Mutating a minibinder against an ACB domain protein

The target was an ACB (acyl-CoA-binding) domain-containing protein from Bacteroidota, possibly just one domain of the full protein. Its site spanned several helices and neighboring loops, where hydrophobic side chains lay among charged and polar ones.

Target sequence: MKKDLNTKFEEAYKMASETTEKLPPDIMLQFYAYYKQATRGNDYEQPSGGIELRNAFKLNAWFQLNHLSEEEAKKHYIKLVNKYLKPNTSN

The starting design was a minibinder of 67 residues in three helices: MDPFDRMFDRFIDSIQENGNGKEIRRMLKRAISVQEKRLRSPDSLSPEFREKAESLLRILQRFLREQ

Predicted starting complex, target first:
């Protein structure tokens, strides 16, 4: 089961990396946040006064997922790819 | 890393280059509202996470003032 989920996640990531789809910024942030949660969990960097605006938005989106396990985040990432990028999500 | 990581960066760069402060302010207000809601929640955020969230909230508020 865990092996199948990781395979599906990696295939979804590959499909996402090949896309030319333009998406709203809130959706871009969802893709970023679920990917970070799926790969780094709650391993956040400390916010600092030198943080760039773009990274503040990204960190804010990632913070919203702090209650999700890495496994749950992988499932959500796969759903985002299926919903917005129109690829086969069943890999 | 994630392709939308880079796409979001390009989006932000484009807005900042074109001086579109209205959209940045809208995004900042939304981010601040979300963070404030989380910090008011009685849920058991760890002290470490709460501190990071409070720090991020102050950073977002600073950016909004600078727009």
């Amino acid at each position: 089961m865990k092996k199948d989920l990781n395979t599906k996640f990696e295939e979804a990531y590959k499909m996402a990396s090949e896309t030319t789809e333009k998406l709203p910024p809130d959706i871009m942030l969802q893709f970023y946040a679920y990917y970070k949660q799926a790969t780094r969990g709650n391993d956040y960097e400390q916010p600092s006064g030198g943080i760039e605006l773009r990274n503040a938005f990204k960190l804010n989106a990632w913070f919203q997922l702090n209650h999700l396990s890495e496994e749950e985040a992988k499932k959500h990432y796969i759903k985002l790819v299926n919903k917005y990028l129109k690829p086969n999500t069943s890999n | 890393m994630d392709p939308f990581d880079r796409m979001f960066d390009r989006f932000i760069d484009s807005i900042q280059e074109n001086g579109n402060g209205k959209e940045i302010r809208r995004m900042l207000k939304r981010a601040i509202s979300v963070q404030e809601k989380r910090l008011r929640s009685p849920d058991s955020l760890s002290p470490e996470f709460r501190e990071k969230a409070e720090s991020l909230l102050r950073i977002l508020q600073r950016f909004l003032r600078e727009q």

All structures and binding changes here came from computational prediction, not measurement. In each round, a script mutated the best design so far, called the parent, and the variant replaced it only if it ranked better.

Round 1 tried p.Phe8His + p.Ile59His, and predicted binding was worse than the parent's. In helix 1, the binder's Phe8 had nestled among target residues including Pro25, Met28, Leu29 and Phe57. The pose shifted, putting His8 against a different, aromatic patch, while His59 in helix 3 lacked isoleucine's contact with target Pro47. Histidine may have been too polar at either position.

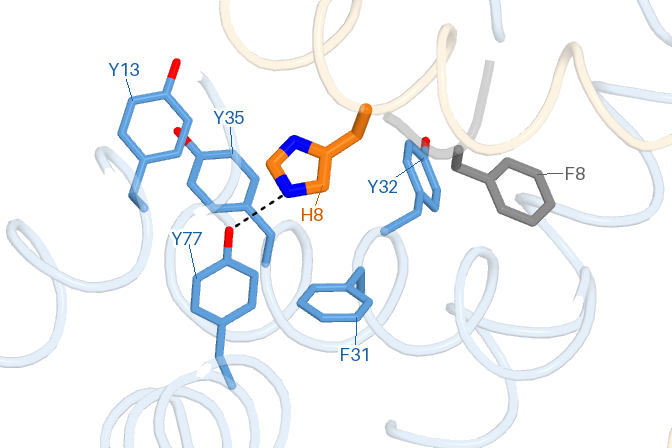
p.Phe8His with the old binder laid onto the new pose, showing the old side chain in gray, the new in orange, and target Tyr13, Phe31, Tyr32, Tyr35 and Tyr77 in blue. Each close-up shows one of several predicted models, with close polar atoms joined by dashes; only those that persist from model to model count as bonds in the text.

In round 2, p.Gln35Glu + p.Phe49Gln appeared neutral for modelled binding. The binder's Glu35, in helix 2, preserved a hydrogen bond to target Asn60. Its Gln49, in helix 3, gave up the ring's packing against target Tyr44 and Phe63, which suggested that this packing was dispensable.

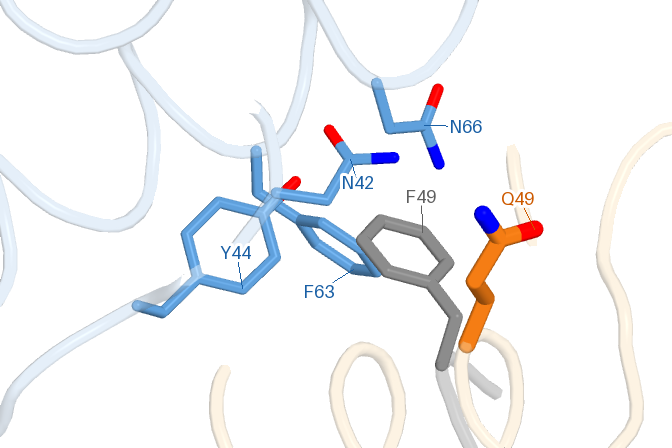
p.Phe49Gln with target Asn42, Tyr44, Phe63 and Asn66.

Round 3 brought p.Phe8Tyr + p.Ser55Asp, and predicted binding moved in neither direction. The binder's Tyr8 kept most of phenylalanine's neighbors, so that patch apparently tolerated a hydroxyl. In helix 3, Ser55 had only grazed target Pro47, and aspartate found no lasting partner.

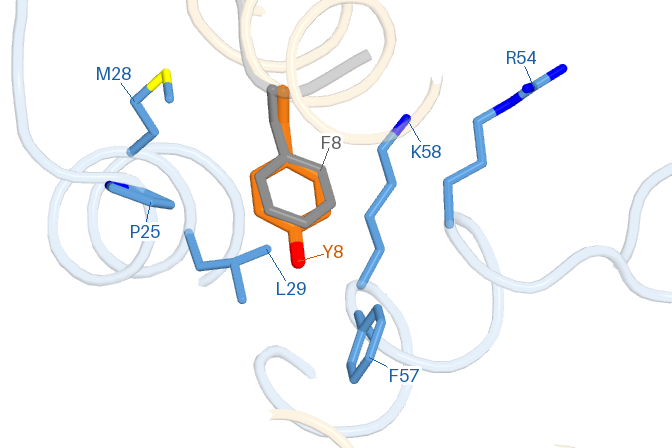
p.Phe8Tyr with target Pro25, Met28, Leu29, Arg54, Phe57 and Lys58.

Round 4 evaluated p.Lys52Arg + p.Ala53Glu, giving a binder expected to be about as tight as the parent. In helix 3, Arg52 stayed against target Phe63 and added a hydrogen bond to target Gln46, while Glu53 leaned on that same ring more than alanine had. The extra contacts brought no clear benefit.

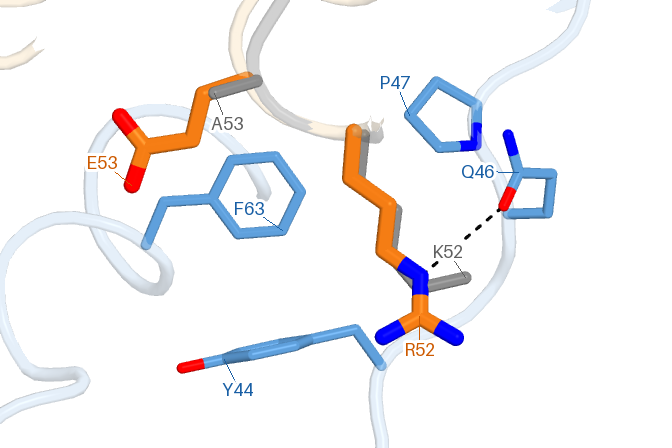
p.Lys52Arg + p.Ala53Glu with target Tyr44, Gln46, Pro47 and Phe63.

In round 5, the p.Met7Phe variant's computed binding paralleled the parent's. Met7, in binder helix 1, had rested on target Met28. The stiffer phenylalanine only brushed target Thr19, Glu21 and Met28, apparently finding little use for its bulk.

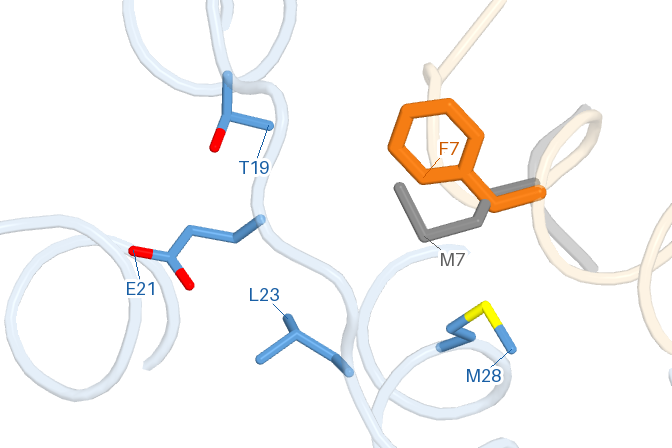
p.Met7Phe with target Thr19, Glu21, Leu23 and Met28.

Round 6 set p.Phe4Tyr against the parent, and the predictions were equivalent. This helix 1 ring stayed among target Thr19, Leu23, Met28, Phe31 and Leu85, and its new hydroxyl hydrogen-bonded to the backbone of target Glu21. The ring's packing probably mattered more than the added bond.

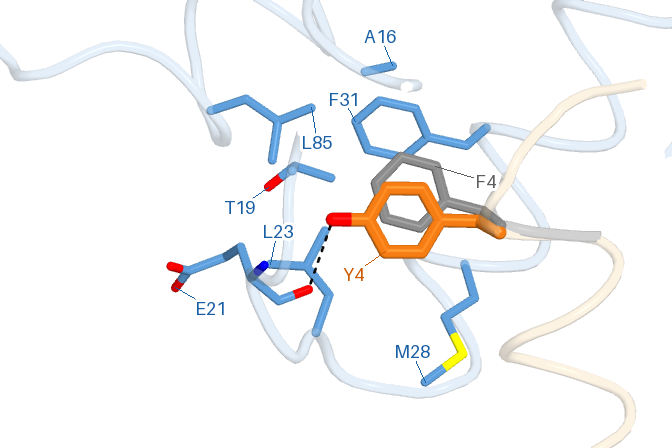
p.Phe4Tyr with target Thr19, Glu21, Leu23, Met28, Phe31 and Leu85.

In round 7, p.Leu28Lys + p.Arg38Tyr, both in helix 2, appeared to compromise predicted binding. The binder's Lys28 lost leucine's contact with target Leu53 and brought a charge near the hydrophobic target Phe57. Its Tyr38 traded arginine's hydrogen bonds to target Asn66 and the Phe63 backbone for one to the target's Gln64 backbone. Either change could have been responsible.

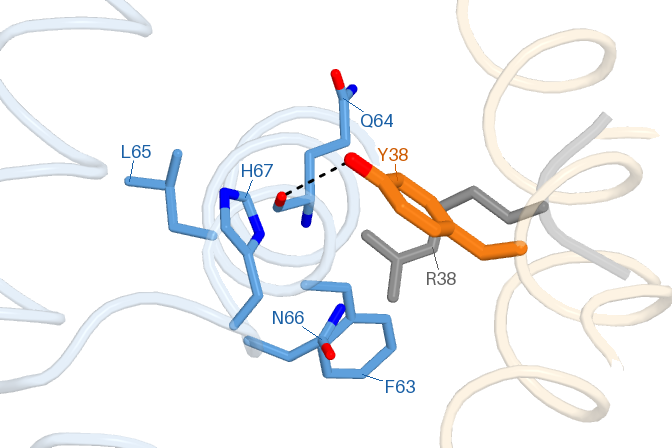
p.Arg38Tyr with target Phe63, Gln64 and Asn66.

Round 8 introduced p.Pro3Ala + p.Leu28Phe, and modelled binding went sharply downward. Early in helix 1, Pro3 had lain against target Tyr13, Ala16 and Ser17, whereas alanine made only a backbone hydrogen bond with Ala16. The binder's Phe28 still touched target Leu53 and Phe57. Its larger ring may have strained the fit, but the contacts did not clearly explain so large a drop.

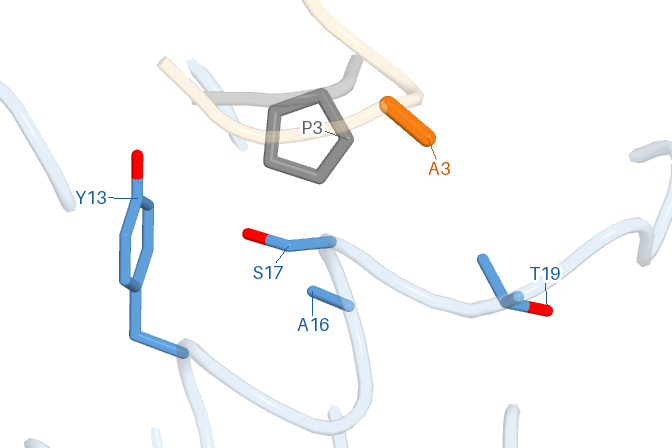
p.Pro3Ala with target Tyr13, Ala16, Ser17 and Thr19.

Round 9 examined p.Asp2Met, and the result was predicted to bind about as tightly as the parent. In the binder's opening loop, methionine kept aspartate's contact with target Tyr35 and exchanged a hydrogen bond to target Tyr77 for packing against target Tyr32 and Lys36, seemingly an even trade.

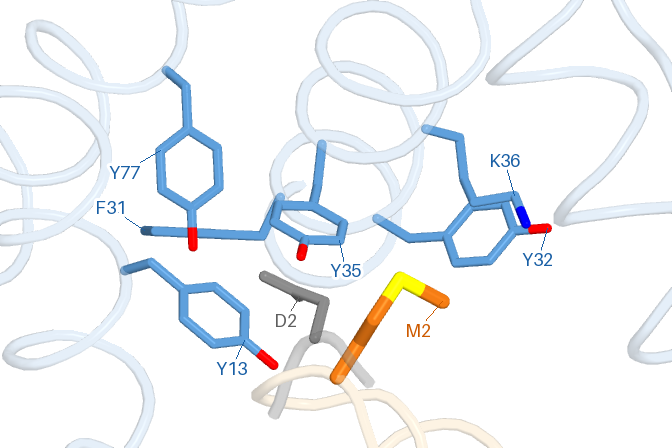
p.Asp2Met with target Tyr32, Tyr35, Lys36 and Tyr77.

In round 10, the p.Asp9Lys + p.Met27Phe variant underperformed the parent in computed binding. Asp9, in helix 1, had formed a salt bridge with target Lys58. Lysine instead placed a positive charge beside target Arg54, whose bridge to binder Asp13 also disappeared. Phe27, in helix 2, kept methionine's contacts with target Pro25 and Phe57, making repulsion the likelier cause, though it was not isolated.

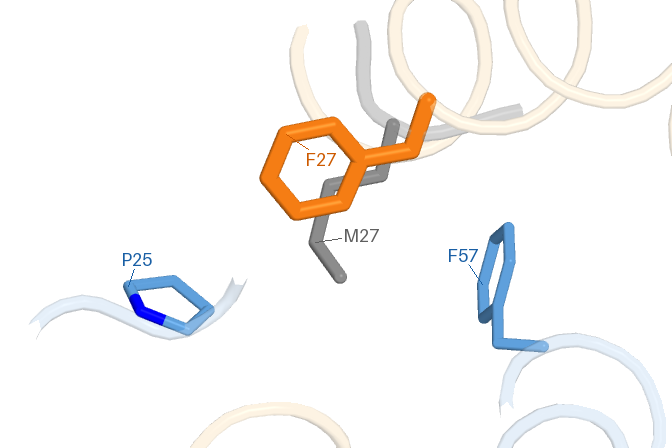
p.Met27Phe with target Pro25 and Phe57.

Round 11 compared p.Leu56Asn with the parent, and predicted binding was equivalent. In helix 3, Leu56 had touched target Leu59 and Asn60. Asparagine sat against target Ala56, Leu59 and Phe63 and hydrogen-bonded to the Ala56 backbone, perhaps offsetting the cost of a polar group there.

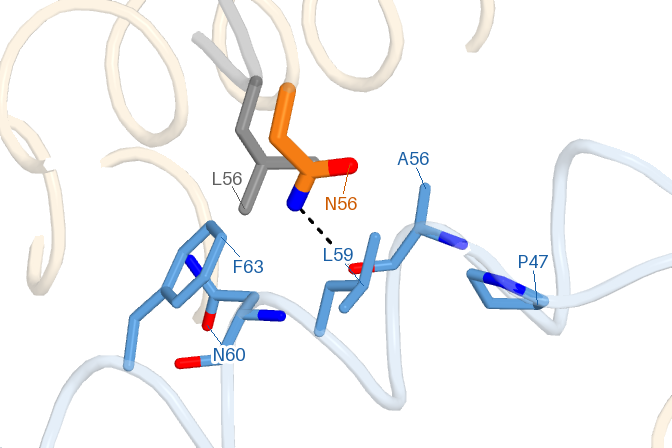
p.Leu56Asn with target Ala56, Leu59, Asn60 and Phe63.

In round 12, p.Met7Gln + p.Glu48Lys appeared to boost modelled binding, and both mutations were carried forward. The binder's Gln7 retained the contact with target Met28 and added hydrogen bonds to the backbone of target Glu21 and Leu23. An amide plausibly suited this loop's free backbone groups better than methionine or phenylalanine had. Position 48, in helix 3, had no stable target contact before or after, although its charge reversal could have contributed indirectly.

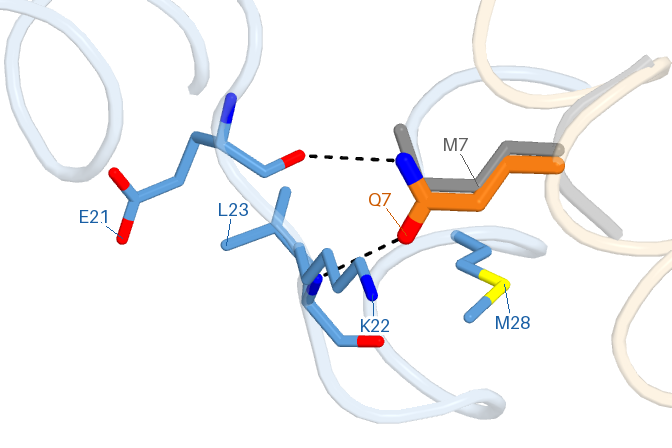
p.Met7Gln with target Glu21, Lys22, Leu23 and Met28.

Round 13 made p.Arg30Lys, and predicted binding stayed level. Arg30, in helix 2, had bridged to target Asp26 in the starting design but lacked a consistent partner in this parent. Lysine formed that salt bridge without evident gain, so arginine stayed.

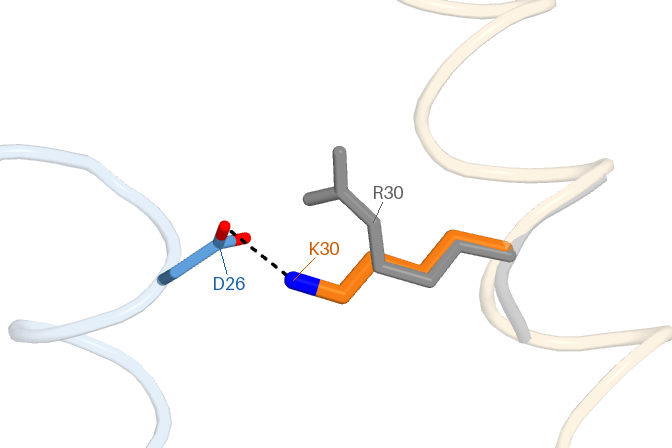
p.Arg30Lys with target Asp26.

Round 14 evaluated p.Met27Leu + p.Gln35Asn, giving a binder expected to be tighter than the parent, which it replaced. In helix 2, Leu27 touched target Pro25 and Phe57, where the parent's methionine reached only Phe57. The binder's shorter Asn35 kept the hydrogen bond to target Asn60 and added one to target Gln64. Nearby, binder Arg26 gained a salt bridge to target Asp26. The helix may have seated better through either mutation or both.

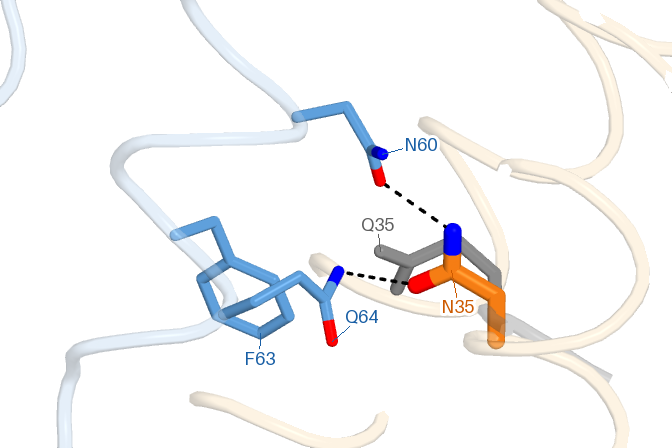
p.Gln35Asn with target Asn60, Phe63 and Gln64.

In round 15, the p.Asp9Asn + p.Leu28Phe variant's computed binding fell far below the parent's. The binder's Asp9 had formed salt bridges with target Arg54 and Lys58, while neutral asparagine merely touched the first and hydrogen-bonded to the second. Its Phe28 again kept leucine's neighbors, target Leu53 and Phe57. This mutation had now accompanied two large losses, casting suspicion on its bulk without isolating it.

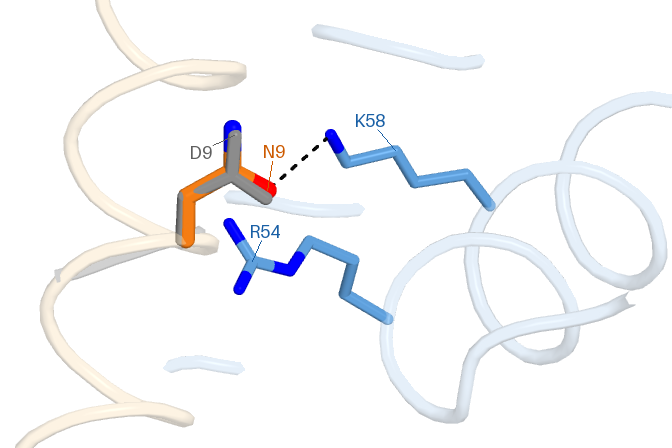
p.Asp9Asn with target Arg54 and Lys58.

Round 16 set p.Met1Glu against the parent, and predicted binding was equivalent. The binder's first residue hydrogen-bonded to target Tyr13 through its backbone in both versions, probably leaving the side chain little to do.

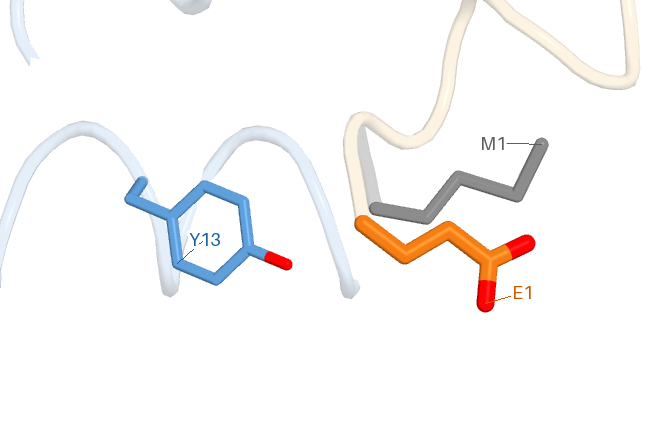
p.Met1Glu with target Tyr13.

In round 17, p.Pro3Ile appeared neutral in the prediction. The binder's Pro3 had rested on target Ala16 and Ser17, whereas isoleucine only skimmed target Ala16 and Thr19. Proline therefore seemed inessential, a further hint that position 28 lay behind the loss in round 8.

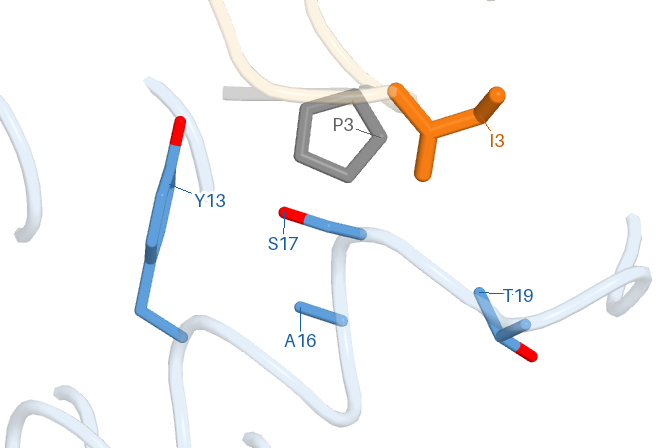
p.Pro3Ile with target Tyr13, Ala16, Ser17 and Thr19.

Round 18 brought p.Lys52Met, and predicted binding went upward, making this variant the parent. The binder's Lys52 had touched target Tyr44, Leu59 and Phe63. Methionine left Leu59, kept Phe63 and lay along the target loop from Tyr44 to Pro47, while binder Glu51 and Ser55 gained contacts with target Gln46. Since arginine had made little difference in an earlier parent, a flexible, uncharged side chain probably suited this loop better.

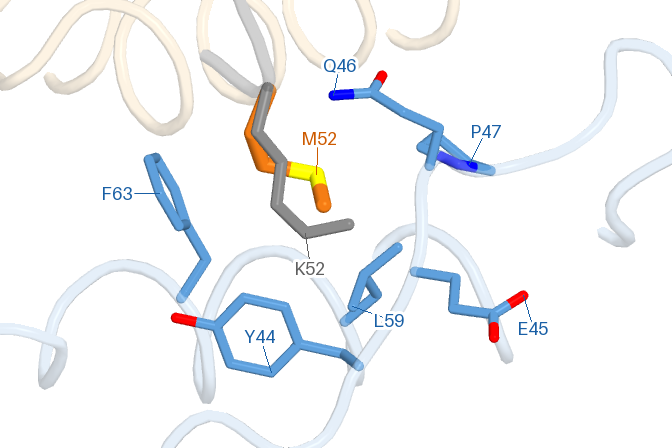
p.Lys52Met with target Tyr44, Glu45, Gln46, Pro47, Leu59 and Phe63.

Round 19 examined p.Glu51Ile + p.Phe63Ile, and the result was modelled as a looser binder than the parent. In helix 3, Ile51 lost glutamate's contact with target Gln46, and Ile63 kept target Glu52 and Leu53 but no longer reached Ala56. The binder's Met52 and Ser55 also lost contacts with the target loop, so weaker packing along this helix was a plausible cause.

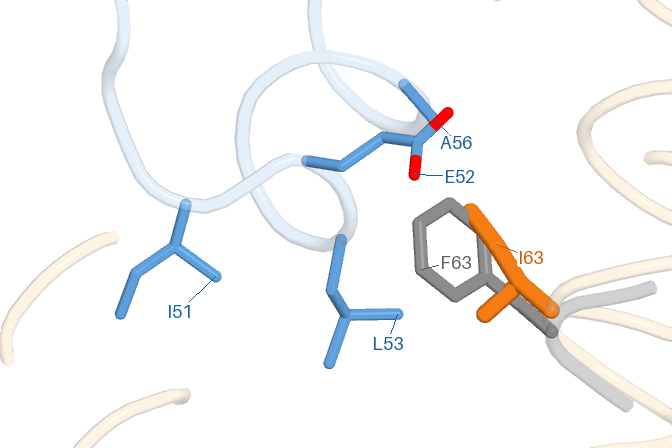
p.Phe63Ile with target Ile51, Glu52, Leu53 and Ala56.

The best design overall came from round 18 and carried p.Met7Gln + p.Met27Leu + p.Gln35Asn + p.Glu48Lys + p.Lys52Met. Its predicted binding was far better than the starting design's, and its interface was modelled with confidence.

Final sequence: MDPFDRQFDRFIDSIQENGNGKEIRRLLKRAISVNEKRLRSPDSLSPKFREMAESLLRILQRFLREQ

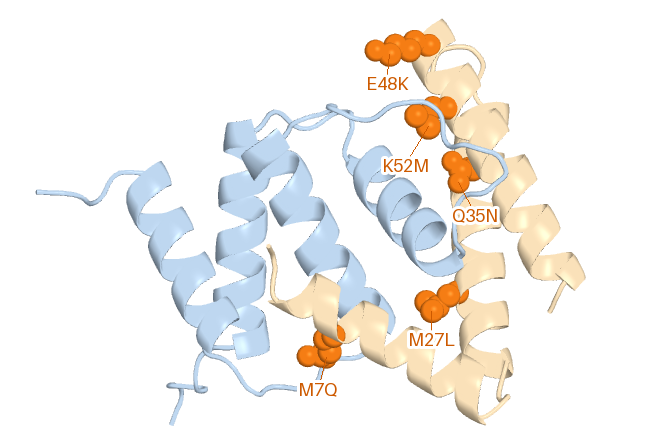
The final complex, with the target in pale blue, the binder in pale orange and side chains that differ from the start as orange spheres.

Against this target, the predictions favored a hydrophobic center with polar partners around it. The binder's Phe4 and Phe8 sat in patches around target Met28, and tyrosine was tolerated at either position. Its Ile12, Ile24, Leu27 and Leu28 covered target Phe57 with aliphatic side chains, while its acidic Asp9 and Asp13 complemented the basic patch of target Arg54 and Lys58.

Around that center, the favored designs had an amide at binder position 7 for the backbone of target Glu21 and Leu23, a short amide at 35 for target Asn60 and Gln64, and arginine at 38 for target Gln64 and Asn66. Methionine at binder position 52, along the target's Tyr44 to Pro47 loop, was the only gain traced to a single mutation.

The predictions argued against a ring or a charge at binder position 28 and against removing the negative charge at 9. Histidine at 8 or 59, tyrosine at 38 and isoleucine at 51 or 63 also looked risky, though all of these warnings came from paired mutations. An added hydrogen bond or salt bridge often left predicted binding unchanged, so a new contact alone was a poor reason to keep a mutation.